Swapping residues in a nanobody against a RelE/ParE toxin

The target was a type II toxin-antitoxin system RelE/ParE family toxin from Pseudonocardiales.

Target sequence: MTYKIEVDPEARDQIRGLPPALLNALGEVMSMLELTPWHGAPFVAANPDGSVRQIVFGHGGTTVVVYMILEHQLRVDVLKVMWVG

Starting nanobody: EVQLVESGGGLVQPGGSLRLSCAASGFTLGNTEMAWFRQAPGKEREFVAESSPFWSPRYGASVVGRFTMSRDDSKNTVYLQMNSLRAEDTAVYYCAALPLGTGSTDYQYWGQGTLVTVSS

Backbone model:
């Protein structure tokens, strides 16, 4: 069972701006989102079962993917990719 | 030198199908967004399809459900399968590339185009 990955326009622009060192790590994150998106941490800690999740990646934890799981549609919408660089 | 060479255009009847190819050289498809655009005479260039290494293919509203974009990394080539063709699909079709990780957010490389004519 795999999830379809959709990416909001803002997140597409953010991915296009990533340095090359982060592209392989992003690929691994996207593979996880296709298979096990619920493994990400809740975006709001007070809502641990919430569908908005986050994953920190990159050396030193410099990049965050924020996404929403639409379980009934087997879809993940990537909302933001934030790089502190 | 980066080059994109489109092929497969031609004359086809309404309701027919064509498969366009875009052979890339000077880079590998890997972490590259590839796209198809088209331009009909007297009209502005129109987005048709996009293939990304990170998300599902996207399509323009006028072609969704009829066109399918794919890639073959072993041949360094992307394809556009065009089904249920209509007269309004008549255009020059261009392949474009945006290599990721270069700082650019716009397509940097463009082919010369291949003509598709849909006519009785």
């Amino acid at each position: 069972m795999t999830y379809k990955i959709e990416v909001d326009p803002e997140a597409r622009d953010q991915i296009r701006g990533l340095p090359p060192a982060l592209l392989n790590a992003l690929g691994e994150v996207m593979s996880m989102l296709e298979l096990t998106p619920w493994h990400g941490a809740p975006f709001v800690a007070a809502n641990p079962d919430g569908s908005v999740r986050q994953i920190v990646f990159g050396h030193g934890g410099t990049t965050v993917v924020v996404y929403m799981i639409l379980e009934h549609q087997l879809r993940v919408d990537v909302l933001k990719v934030m790089w502190v660089g | 030198e980066v080059q994109l060479v489109e092929s497969g255009g031609g004359l086809v009847q309404p309701g027919g199908s064509l498969r366009l190819s875009c052979a890339a050289s000077g880079f590998t498809l890997g972490n590259t967004e590839m796209a198809w655009f088209r331009q009909a005479p007297g009209k502005e260039r129109e987005f048709v399809a996009e293939s990304s290494p990170f998300w599902s293919p996207r399509y323009g509203a006028s072609v969704v459900g009829r066109f399918t974009m794919s890639r073959d990394d072993s041949k360094n080539t992307v394809y556009l399968q065009m089904n249920s063709l209509r007269a309004e699909d008549t255009a020059v079709y261009y392949c474009a590339a945006l290599p990721l990780g270069t700082g650019s957010t716009d397509y940097q490389y463009w082919g010369q185009g291949t003509l598709v004519t849909v006519s009785s």

All structures and binding outcomes here were predicted by a computer model, not measured.

1. The first candidate made the swap F54T in the binder's CDR2 loop, where the phenylalanine lay against target residues I15, L23, L26, G27 and M30. The model said this weakened the interface, so the starting design remained the current lead. Threonine only grazed I15 and M30. Elsewhere, binder N31 and L100 lost touch with target L23, while binder T105 met target R16. A small polar side chain probably could not cover such a broad hydrophobic patch.

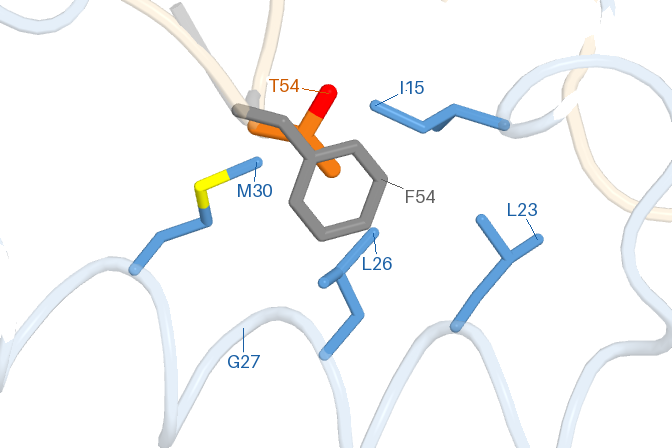
F54T beside target I15, L23, L26, G27 and M30, with the old side chain in gray, the new one in orange and target residues in blue. Throughout, dashed lines are the polar contacts of just the one model drawn; the discussion ignores those that don't recur across predictions.

2. E33P replaced a CDR1 glutamate that rested against target R16 and formed a salt bridge with it. The swap was predicted to reduce affinity sharply. The model could no longer place the binder with confidence. Proline removed the negative charge and may also have distorted the backbone.

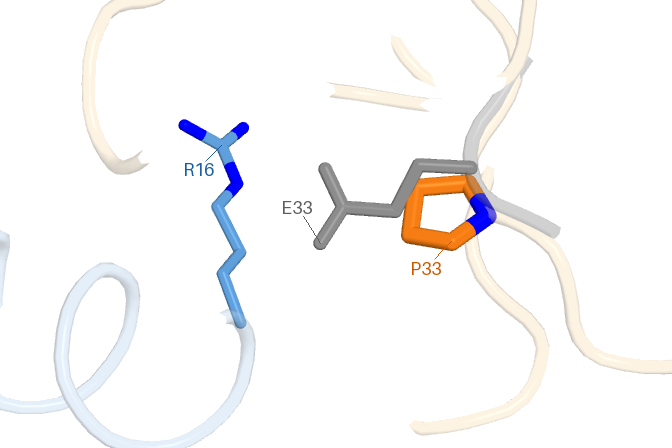
E33P laid onto the earlier design's pose, with target R16.

3. N31G in CDR1 was paired with P99E in CDR3. Binder N31 had touched target L23, while P99 had no consistent contact. Judged against the current lead, the computed effect on binding was about neutral, and the pair was not kept. Neither new residue held a contact, and binder L100 also lost L23, suggesting that these two contacts with L23 mattered little.

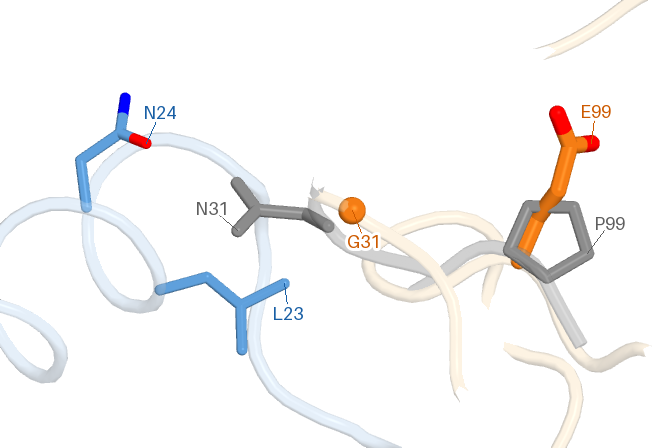
N31G and P99E, with target L23 and N24.

4. R58W changed a CDR2 arginine that leaned on target R12, despite their shared positive charge. According to the model, the interface became much weaker. No reliable bound arrangement emerged. Removing a like-charge pairing might seem helpful, but the arginine may have supplied useful packing, or tryptophan may have been too bulky. The contacts did not settle which.

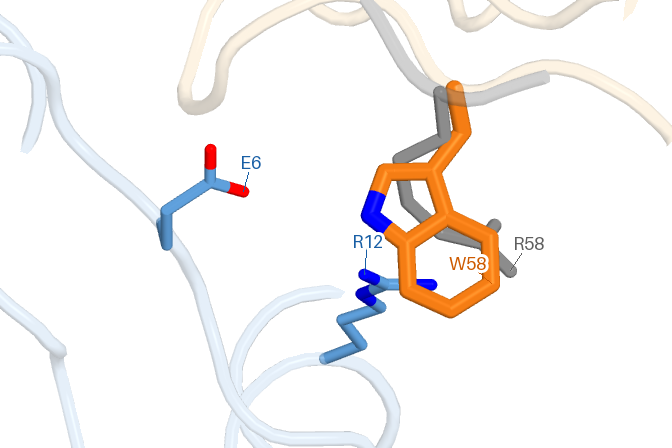
R58W, with target E6 and R12.

5. W55M replaced the CDR2 tryptophan nestled against target V7, R12 and I15. This variant had lower predicted affinity than the current lead. Its position on the target was uncertain. Methionine is hydrophobic too, but its thin, flexible chain probably could not stand in for a broad, rigid ring.

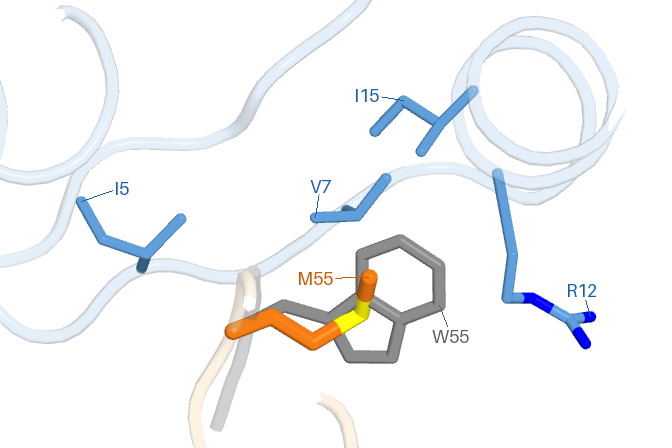
W55M, with target I5, V7, R12 and I15.

6. F54I and S56L came together in CDR2. Binder F54 had covered the target's hydrophobic patch, while S56 hydrogen-bonded to the backbone of target I5, in a strand. The modelled effect was a reduction in binding. Isoleucine kept only target M30, leucine found no lasting partner, and binder N31 and L100 lost target L23. Both reduced packing and lost hydrogen bonds may have contributed.

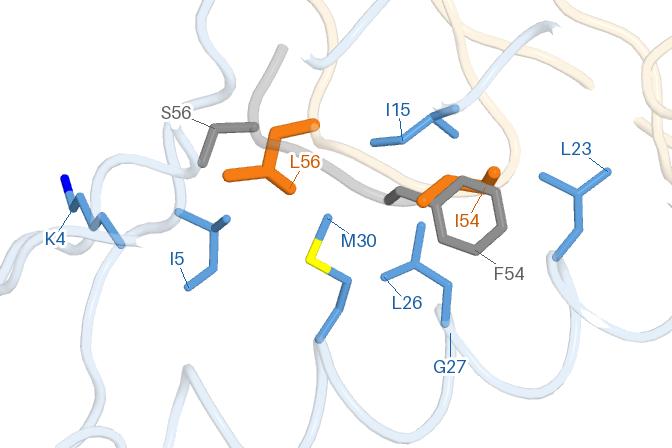
F54I and S56L, with target K4, I5, I15, L23, L26, G27 and M30.

7. E33L and S56E changed the binder residues that formed a salt bridge with target R16 and hydrogen bonds with target I5, respectively. The model indicated a weaker interface. It found no dependable placement for the binder. Leucine's inability to form a salt bridge was a plausible cause, though the two swaps could not be separated.

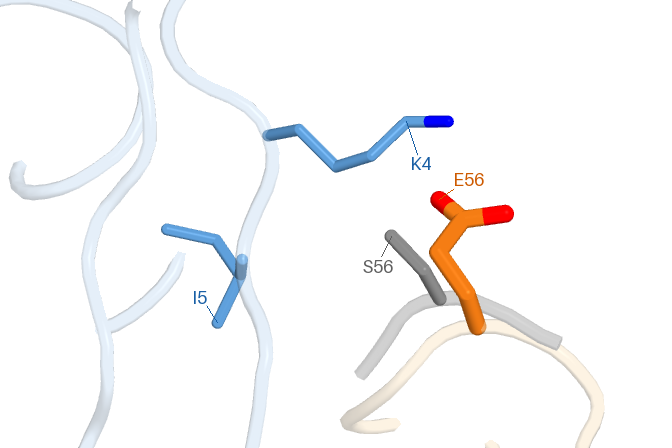
S56E, with target K4 and I5.

8. E33Y and R58D replaced the binder's glutamate beside target R16 and its arginine beside target R12. Predicted affinity fell steeply. The complex was too uncertain to read contacts from. Aspartate could in principle attract R12, but any such benefit was apparently outweighed by losing one or both original side chains.

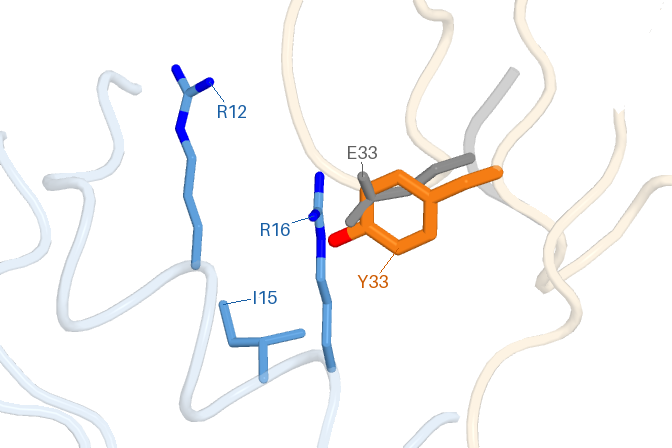
E33Y, with target R12, I15 and R16.

9. E33D shortened by one carbon the CDR1 side chain that lay against target R16 and paired with its charge. The computed effect on binding was an improvement, and this candidate became the current lead. Aspartate kept the salt bridge without the packing, and binder W55 gained contact with R16. Binder N31 and L100 let go of target L23. The shorter acid may have held R16 in a position where the tryptophan could reach it.

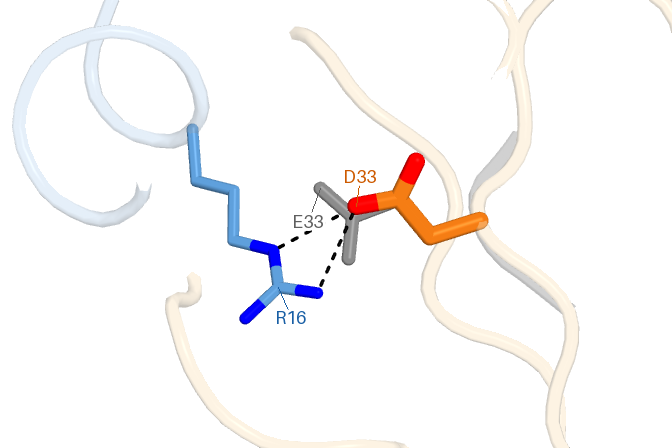
E33D, with target R16.

10. With D33 carried forward, the next candidate added R58Y and G101W. Binder R58 had rested on target R12, and G101 in CDR3 had brushed target R16, L18, P20 and L23. The model said the pair greatly weakened the interface. No trustworthy binding geometry remained. Tryptophan may not have fitted where glycine sat, though the loss of R58 could also have been responsible.

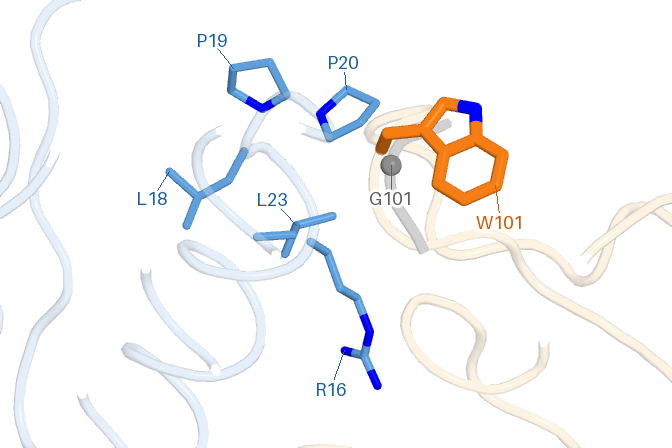
G101W, with target R16, L18, P19, P20 and L23.

11. F54V put valine in place of the binder's ring spanning target I15, L23, L26, G27 and M30. The swap was predicted to lower affinity. Valine retained I15 and M30 but lost the other three. Hydrophobic character alone seemed insufficient without the reach of phenylalanine.

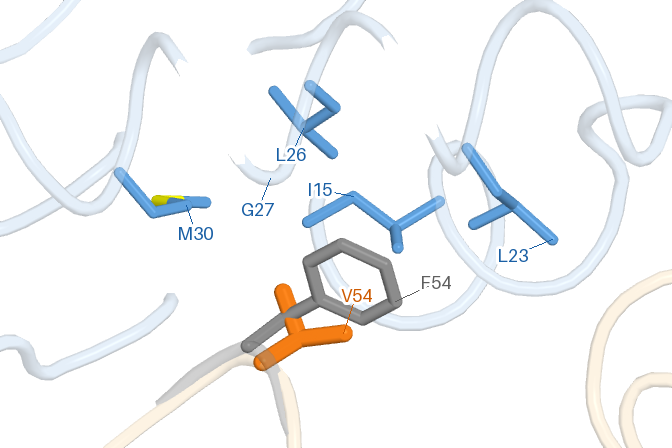
F54V, with target I15, L23, L26, G27 and M30.

12. F54W enlarged the binder's ring on that same patch, while R58A trimmed the side chain touching target R12. Against the current lead, modelled binding dropped by a large margin. The binder had no well-defined position. Tryptophan may have overfilled the site, but because R58 changed too, this candidate could not show whether a larger ring was tolerated.

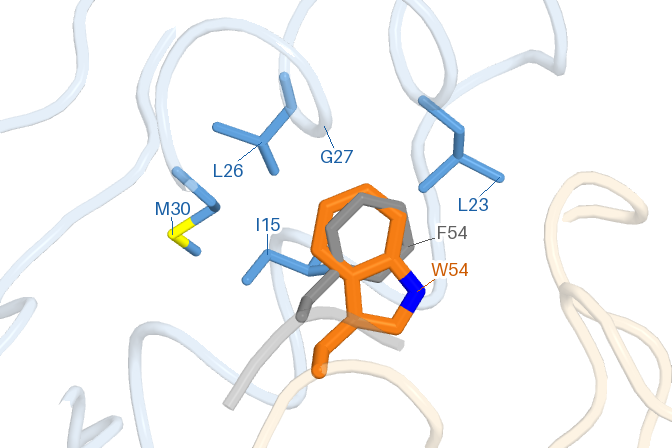
F54W, with target I15, L23, L26, G27 and M30.

13. F54E introduced an acid where the binder's phenylalanine met target I15, L23, L26, G27 and M30. The model reported a far weaker interface. It could not settle on a bound structure. Burying a charge among nonpolar side chains is costly, which probably explained why glutamate fared so poorly.

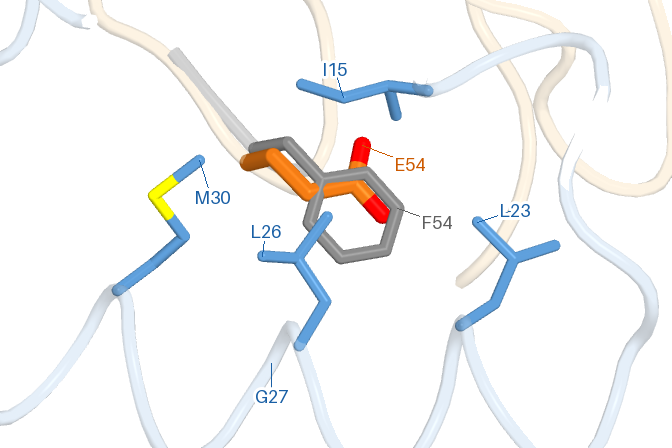
F54E laid onto the earlier design's pose, with target I15, L23, L26, G27 and M30.

14. N31L and T32I made two CDR1 positions hydrophobic. Neither old residue consistently touched the target in the current lead. The pair was predicted to enhance affinity, and this candidate took over as the current lead. Leucine only skimmed target L23 and N24, and isoleucine made no stable contact, so the contacts did not explain the gain. The swaps may have helped shape the loop, but neither could be credited alone.

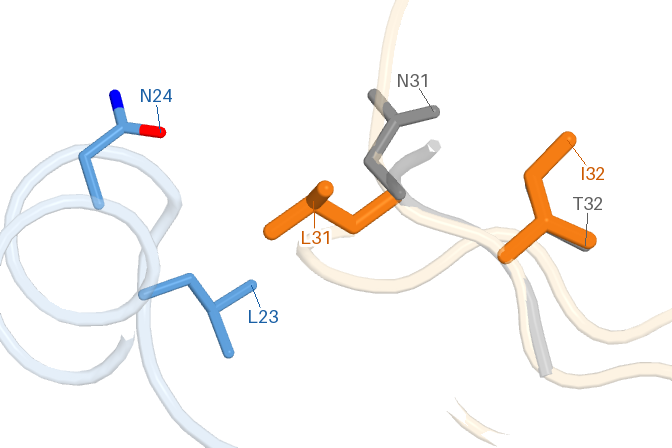
N31L and T32I, with target L23 and N24.

15. S56R and L100T were made on the binder now carrying L31, I32 and D33. Its S56 had touched target K4 and hydrogen-bonded to the backbone of target I5, while its L100, in CDR3, lay against target R16. The computed effect was a large reduction in binding. No convincing complex was obtained. Arginine may have crowded the strand or been repelled by K4, and threonine offered R16 less nonpolar surface.

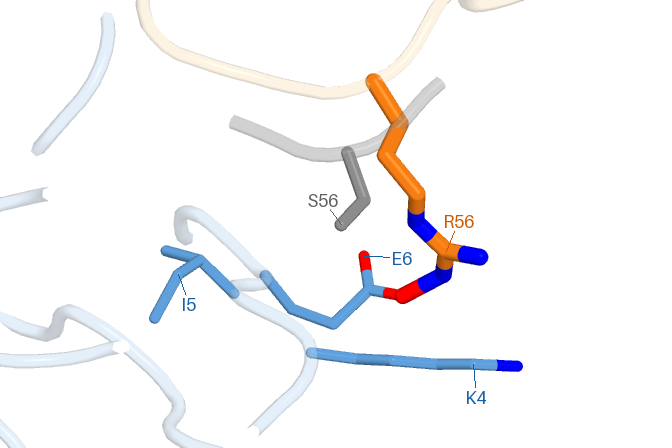
S56R, with target K4, I5 and E6.

16. D33W and W55L replaced the binder's aspartate paired with target R16 and its tryptophan contacting target I5, V7, R12, I15 and R16. In the model, the interface weakened severely, and the current lead stood. The new residues could not be placed reliably. Losing a salt bridge and a broad aromatic contact together was the likely reason, consistent with earlier swaps at both positions.

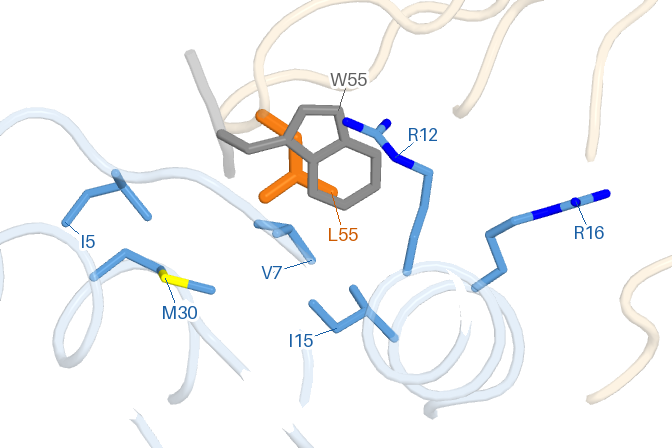
W55L, with target I5, V7, R12, I15, R16 and M30.

The best design overall was candidate 14, which carried N31L, T32I and E33D. It was predicted to bind far better than the starting nanobody, with moderate confidence in the modelled interface.

Final sequence: EVQLVESGGGLVQPGGSLRLSCAASGFTLGLIDMAWFRQAPGKEREFVAESSPFWSPRYGASVVGRFTMSRDDSKNTVYLQMNSLRAEDTAVYYCAALPLGTGSTDYQYWGQGTLVTVSS

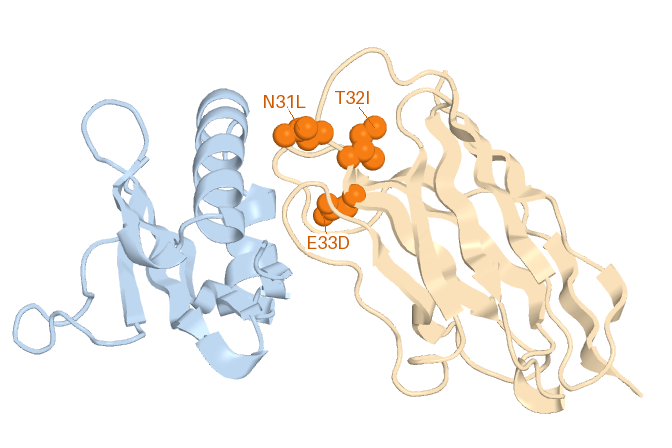
The whole final complex, with the target in pale blue, the binder in pale orange and side chains that differ from the start as orange spheres.

The predictions favored a binder with two aromatic residues in CDR2. F54 covered the helical patch formed by target I15, L23, L26, G27 and M30, and W55 reached across target I5, V7, R12, I15 and R16. Next to them, the binder's small S56 hydrogen-bonded to the target's backbone at I5, although it was never swapped alone.

They also favored surrounding target R16 with acids and nonpolar side chains. Binder D33 and E50 supplied salt bridges, with aspartate preferred over glutamate at 33, while L98 and L100 supplied packing. E50 and L98 were never varied. The binder's hydrophobic pair at 31 and 32 helped for reasons that remained unclear.

The swaps to avoid, by these predictions, were smaller or charged side chains at binder position 54, loss of the ring at 55 and loss of the acid at 33. Larger residues at 56 appeared only in losing pairs. Binder R58 also seemed worth keeping despite its closeness to target R12, since every candidate that replaced it was predicted to bind far worse.